# Reshaping a nanobody against an AfaD family invasin

The target, an AfaD family invasin from Pantoea (possibly a single domain of it): MNNTTAGARLRHFALTGLLLTVAGVAQASPVLQLTTTSGLQAGSVKDGTVLMRGRVSSDDPHGGFRLWCVAHAAGSSSARCVLTGQRHTGNTLRVRLSGEGWYPGPGPEGGMMTVNAERSVVFLIEADGDQDAAADTWAVALSAATTD

The starting nanobody: QVQLVESGGGLVQAGGSLRLACIASGRTSGINSSAWFRQAPGKEREFVAAIVWSVGITYYGESVKGRFTISRDNAKNTVYLQMNRLKPEDTAVYFCAAVRRYIIDPDDPNDYDFWGQGTQVTVSS

In silico complex, binder last:
Amino acid sequence: MNNTTAGARLRHFALTGLLLTVAGVAQASPVLQLTTTSGLQAGSVKDGTVLMRGRVSSDDPHGGFRLWCVAHAAGSSSARCVLTGQRHTGNTLRVRLSGEGWYPGPGPEGGMMTVNAERSVVFLIEADGDQDAAADTWAVALSAATTD
Amino acid sequence: QVQLVESGGGLVQAGGSLRLACIASGRTSGINSSAWFRQAPGKEREFVAAIVWSVGITYYGESVKGRFTISRDNAKNTVYLQMNRLKPEDTAVYFCAAVRRYIIDPDDPNDYDFWGQGTQVTVSS
């Protein structure tokens, strides 16, 4: 299962010598890639269980990245996602963004940030608290942006 | 198993300074974030400051910004709180907190797993 979502700005720039195209200033959205941890089972899930590993990448110059959940509870940090079961919408699963070198951005909408100019940076999606996870299909919607 | 021990509390006059230390012992590997909280009698626990060890990023409660500084010494497993220009309303028991996971809400006590017993700070008029 591949539940990759990218919600940042993405632009394509093409320059060809035969067409003499006009080059504009372009901003590219980061690319998000997610991989589910193997062997996950429904039932009791402990706080901090790694549910997915992710990679955020950009070829544009940057000082770092910012990640956030597209859908998060009102009044809660955008670094926490509340997932709804795809087979049964009464099922919920709480997860959070995590990983070495990541830290909370300012305010609830700040998400998680890193100061890392490398092309590609790894992050984790972990269980956010001890909870019971129903057997269901789960998808996470994330957005990302580069920072200066 | 992590044990946190606070020190440096005491009685100080308004305008004065104190430096608190929080020493971690036991299985301290992997601690990534530390914080200070405080609680005055009859009041809710209040966030003071937090630090993410790996990147050195710090967070402060509004009532202490510009007066308090959190810092760390990784070699000693110690977190400090420098408190300057102290006011009577800073009087409280100060608690050190820490966690291995990467924090999301630095000001939420529920983001921290390990807690010290507290040290009293009393600021007289």

The site combined target strands bearing R80, R96, S98, M113 and E126 with loops bearing E100, Y103, P104 and P106. The nanobody's CDR2 lay against target Y103 and P104, while its CDR3 reached across to R80. Numbering is sequential along each chain rather than by an antibody scheme.

Every structure and outcome here was computed, and none was checked by experiment. Each candidate was built on the best design so far, the working design, and compared with it.

## R101G and D111Y

Binder R101 formed a salt bridge with target D47, despite lying near the like-charged R96, and binder D111 paired with target R80. With both replaced, predicted affinity was far lower, and no reliable pose emerged. Losing two salt bridges at once was the probable cause.

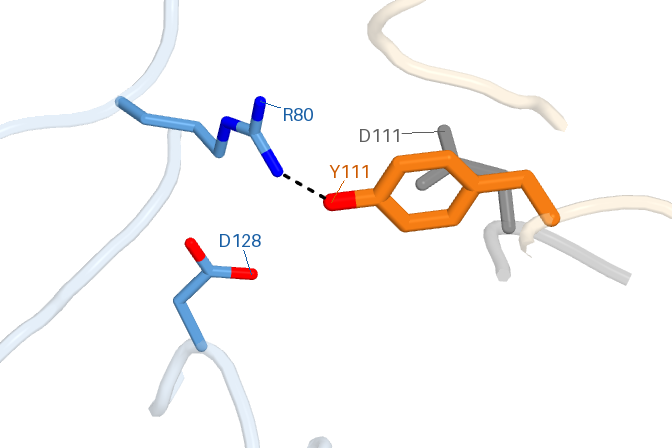
D111Y near target R80 and D128, with the old side chain gray, the new one orange and target residues blue. Only one of the repeated predictions is pictured each time, with dashes for its possible hydrogen bonds; some don't hold up in repeat predictions, and the text doesn't count them.

## S33F and I57F

Binder S33, in CDR1, had no steady contact, and I57, in CDR2, rested on target Y103. The pair was predicted to improve binding and became the working design.

The pose shifted. F33 packed on target Y103 and P104, and F57 covered Y103, P106, M113 and V115. Binder V52 and S54 also gained contacts with Y103, though a few contacts elsewhere were lost. Aromatic rings plausibly suited this patch of tyrosine, prolines and other nonpolar side chains.

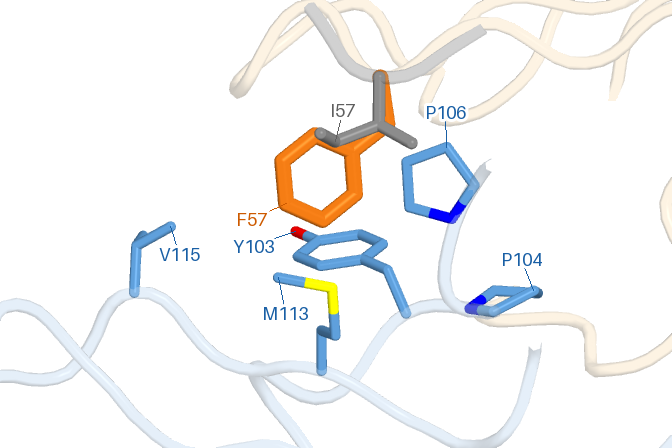
I57F with target Y103, P106, M113 and V115, the old binder laid onto the new pose.

## S54L and I104E

Binder S54 hydrogen-bonded to target Y103, and I104, in CDR3, packed on target A79, R80 and R96. The calculation strongly disfavored this candidate and found no dependable pose. Glutamate might seem a match for two arginines, but any benefit was apparently outweighed by lost packing or the missing serine hydroxyl.

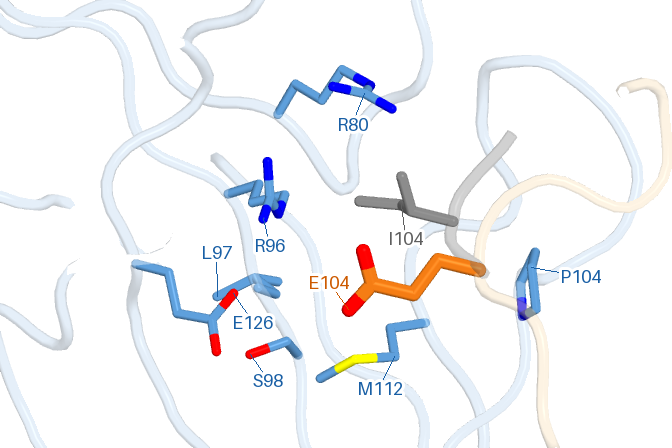
I104E among target R80, R96 and E126.

## P106D

The binder's P106 sat against the target's P104. Aspartate here was expected to reduce affinity sharply, and the complex could not be modelled with confidence. Proline probably supplied both a nonpolar contact and a stiff CDR3 backbone, neither of which aspartate offers.

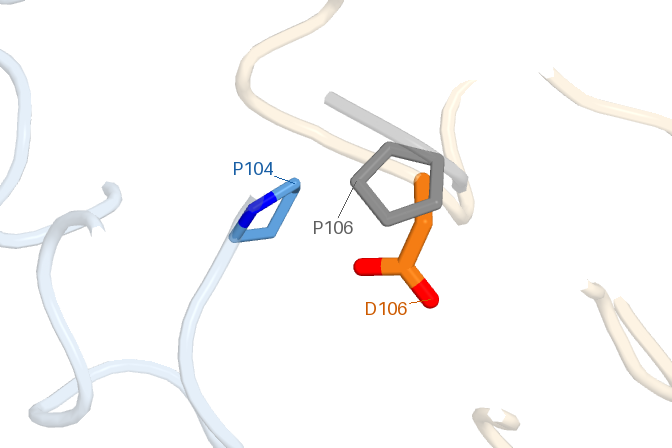
P106D beside target P104.

## D105G

Binder D105 made a salt bridge with target R80. Predicted affinity was lower with glycine, which made no steady contact. No other contact changed, pointing to the charge pair as the loss, although a looser backbone may have contributed.

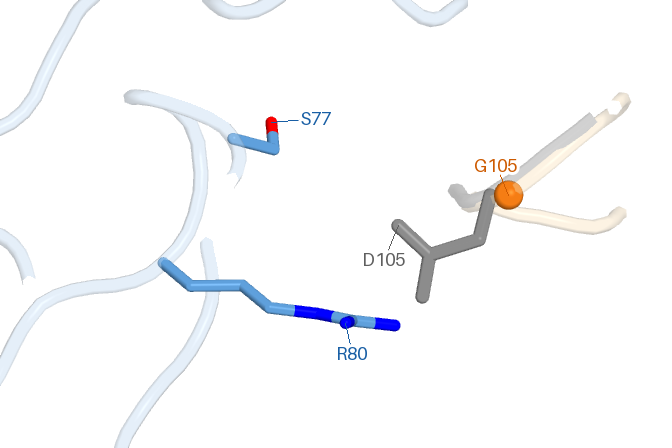
D105G near target S77 and R80.

## F33L and I103Y

Binder F33 packed on target Y103 and P104, whereas binder I103 only grazed P104. The modelled interface deteriorated. Neither new residue held a steady contact, and binder I104 left target A79 and R80. Leucine may have lacked the ring's reach, or tyrosine may have displaced CDR3.

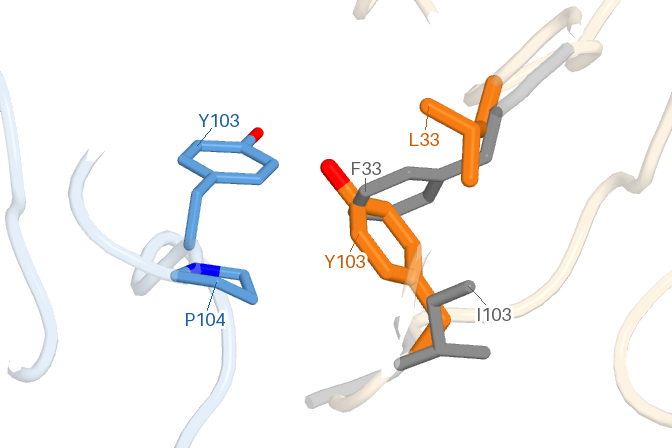
I103Y and F33L with target Y103 and P104.

## Y59W, Y102R and D105I

Binder Y59, in CDR2, hydrogen-bonded to the backbone of target P104 and packed on target P104 and P106. Binder Y102 touched target E100 and Y103, and D105 paired with R80. The three replacements were predicted to impair binding severely, leaving no credible pose. The D105 salt bridge, already shown to be useful, was gone, but the blame could not be apportioned.

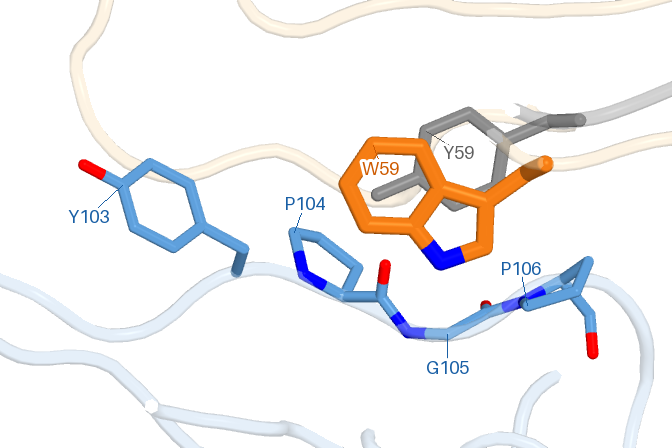
Y59W beside target Y103, P104, G105 and P106.

## F57I

This candidate restored the original isoleucine where binder F57 covered target Y103, P106, M113 and V115. Predicted affinity was much lower. Isoleucine touched the same four residues, yet binder F33 lost target P104 and binder I104 lost target A79 and R80. The broad ring seemingly seated the whole nanobody in a way the smaller side chain could not.

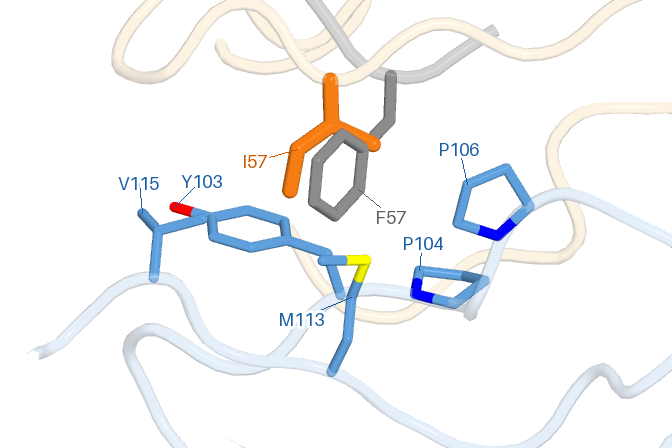
F57I against target Y103, P106, M113 and V115.

## Y59T and I104L

Binder Y59 held the target's P104 and P106, while binder I104 lay on target A79, R80 and R96. The pair was heavily disfavored by the calculation, with no trustworthy pose. Threonine was probably too short to reproduce the tyrosine's hydrogen bond, though leucine's different branching could also have mattered.

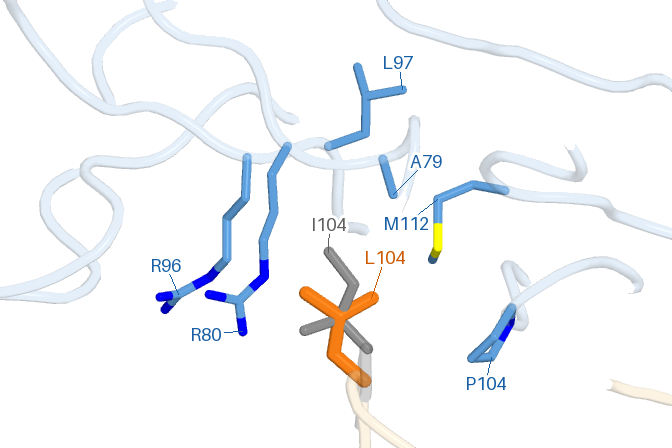
I104L near target A79, R80 and R96.

## F33P and Y59W

Binder F33 and Y59 both packed on target P104, with Y59 also bonding to its backbone. Replacing them was expected to reduce affinity greatly, and the pose became uncertain. Proline may have distorted CDR1, and tryptophan, although aromatic, is bulkier than tyrosine and lacks its hydroxyl.

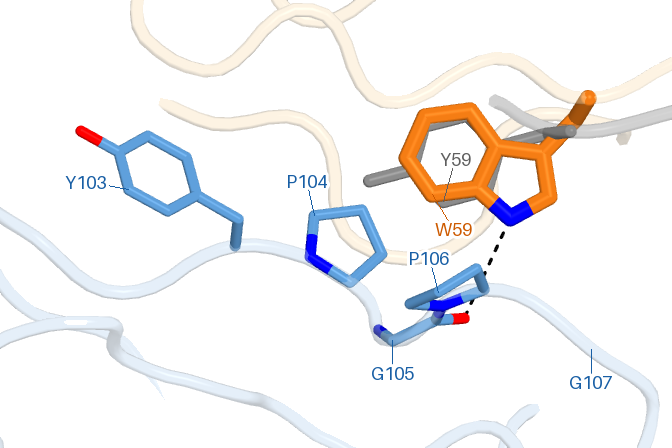
Y59W alongside target Y103, P104 and P106.

## Y59E and Y102F

Here binder Y59 again gave up its hold on the target's prolines, while binder Y102, lying on target E100 and Y103, lost its hydroxyl. Predicted affinity fell steeply, and no confident placement was found. A carboxylate against nonpolar rings and backbone seemed the likelier culprit, but it was not tested alone.

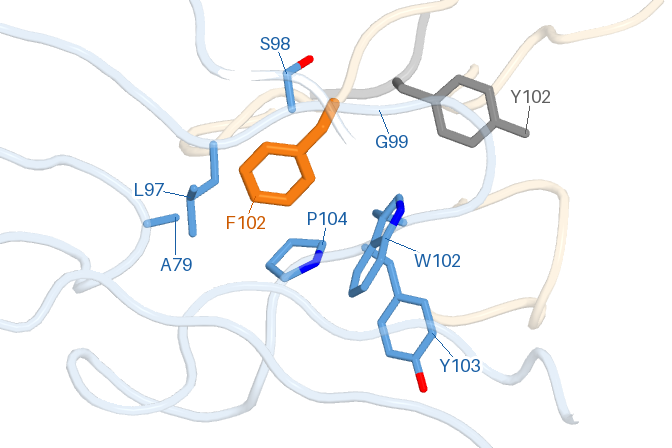
Y102F near target S98, G99 and Y103.

## S54K

Binder S54 was hydrogen-bonded to target Y103. With lysine, predicted affinity was higher, and this replacement was carried forward. K54 only brushed target E100 and Y103, so direct contacts did not explain the gain. Longer-range attraction to E100 was one possibility.

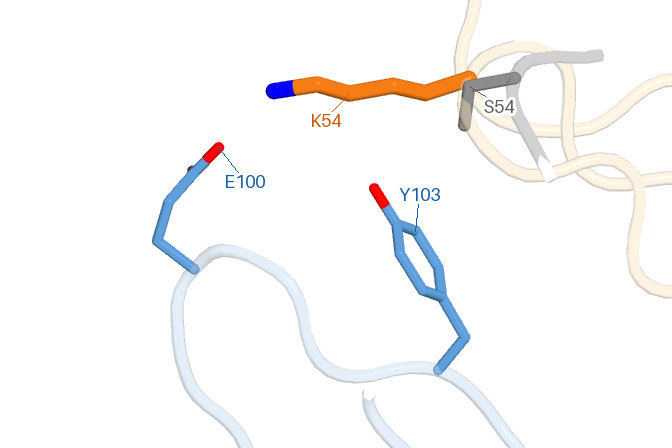
S54K near target E100 and Y103.

## Y102R, I104T and N110D

In the working design, binder Y102 now bonded to the backbone of target L97 and packed on S98. Binder I104 lay on target R80 and R96, and N110 had no steady partner. The modelled interface improved, and all three replacements were kept.

Binder R102 formed salt bridges with target E100 and E126, hydrogen-bonded to S98 and packed on G99. Binder T104 retained the R80 contact, and D110 made none. Arginine's fit between two acids was the most visible explanation, though it was not isolated. Its presence in an earlier, poorly rated candidate showed how companions could obscure a replacement's value.

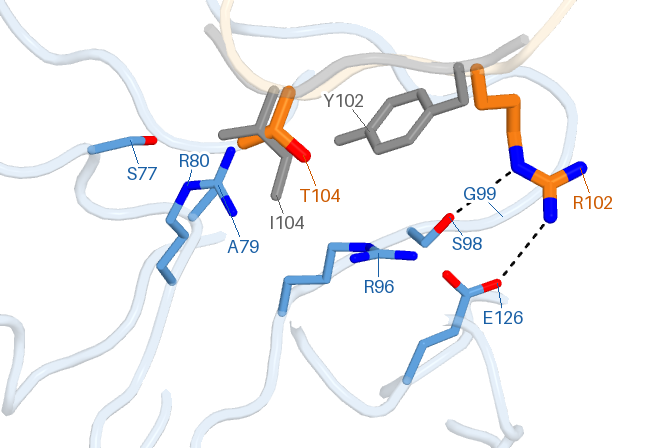
Y102R and I104T with target R80, R96, S98 and E126.

## T104V

Binder T104 packed on target R80. Valine, nearly identical in shape, was predicted to impair binding. It lost R80 and barely reached target P104. The hydroxyl may have suited these polar surroundings, although no hydrogen bond to the target was seen and isoleucine had earlier managed to pack here.

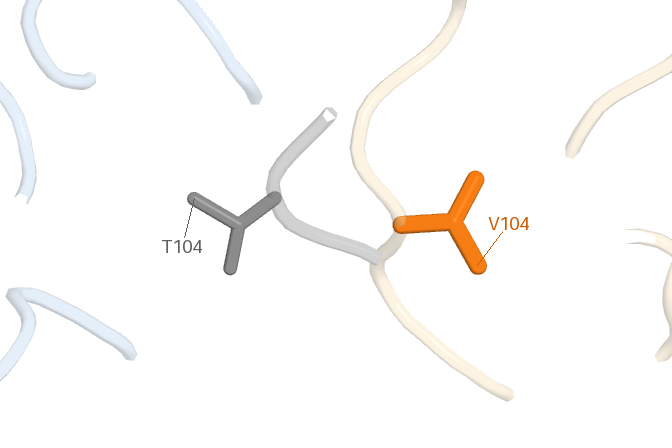
T104V, the old binder laid onto the new pose, with no target residue close enough to draw.

## D105R

This replacement reversed the charge of binder D105, the partner of target R80. The calculation disfavored it strongly. R105 packed on R80, bringing two positive charges together, and binder T104 lost its own R80 contact. Repulsion in place of attraction plausibly accounted for the drop.

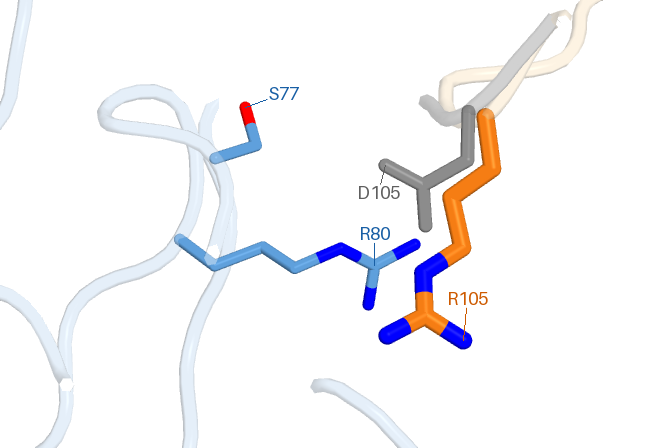
D105R beside target S77 and R80.

## K54V and F57V

Binder K54 lightly touched target E100 and Y103, and F57 spanned the nonpolar patch. With two valines, the modelled interface deteriorated markedly. V54 had no steady contact, V57 reached only target Y103, and binder F33 and V52 both lost that tyrosine. This echoed F57I, although removing the lysine may have added to the loss.

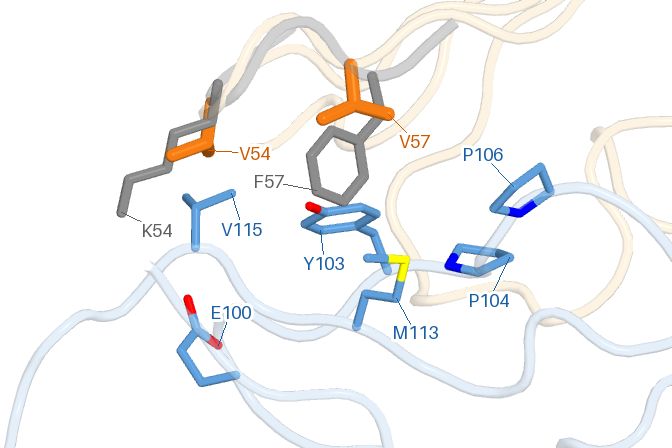
F57V and K54V with target E100, Y103, P106, M113 and V115.

## Y59R and R102Q

Binder Y59 gripped target P104 and P106, while binder R102 bridged target E100 and E126. The candidate was expected to reduce affinity. R59 merely skimmed target P104, G105 and G107, and Q102 traded both salt bridges for a hydrogen bond to the backbone of target W102. New contacts from binder K54 to target Y103 and binder D105 to target S77 apparently could not compensate.

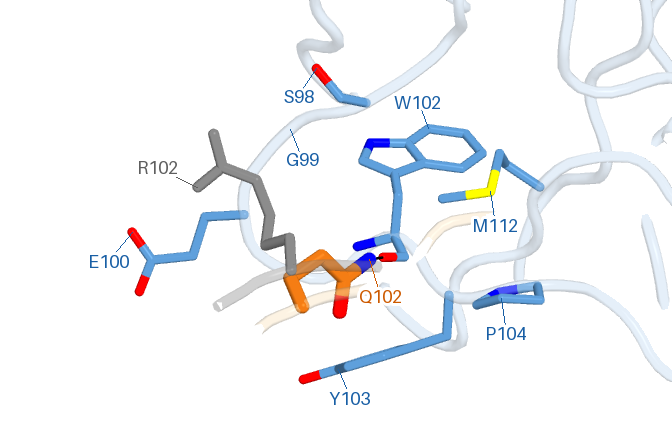
R102Q near target S98, G99, E100 and W102.

## D105W

Binder D105 still held its salt bridge to target R80. Predicted affinity was far lower with tryptophan. The ring packed on target S77, A79, R80 and R96, but binder F33 lost target P104, R102 lost target E126 and T104 lost target R80. Extra surface seemed a poor substitute for the charge, and its bulk probably disturbed the neighbors.

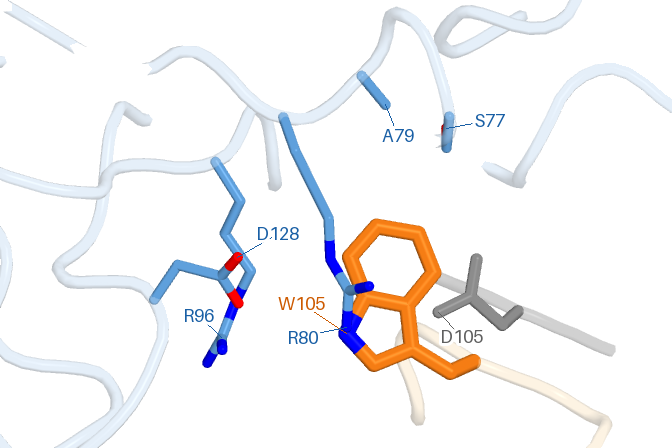
D105W among target S77, A79, R80 and R96.

## The resulting design

The best design carried S33F, S54K, I57F, Y102R, I104T and N110D. Its interface was confidently modelled, and its predicted affinity was far higher than at the start.

Its sequence: QVQLVESGGGLVQAGGSLRLACIASGRTSGINFSAWFRQAPGKEREFVAAIVWKVGFTYYGESVKGRFTISRDNAKNTVYLQMNRLKPEDTAVYFCAAVRRRITDPDDPDDYDFWGQGTQVTVSS

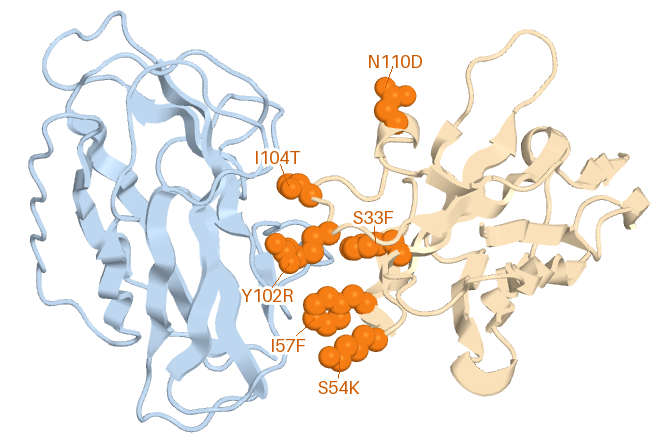
The final complex, with the target pale blue, the binder pale orange and side chains that differ from the start as orange spheres.

## What this target wants from a binder

The predictions favored aromatic cover over the target's Y103, P104, P106, M113 and V115. Binder F57 had the clearest support, accompanied by F33, V52 and V55. Binder Y59 added packing and a backbone hydrogen bond, and every candidate replacing it fared worse, though it was never changed alone. Proline at binder 106 completed the packing on target P104.

Beside that patch, the predictions favored matched charges: aspartate at binder 105 for target R80 and, on evidence from combined replacements, arginine at 102 for target E100 and E126. Threonine was preferred to valine at binder 104, and lysine to serine at 54, for less certain reasons.

The changes to avoid, according to the calculation, were smaller aliphatic side chains at binder 57, aspartate at 106, and any loss of the acid at 105, above all to a positive or bulky residue.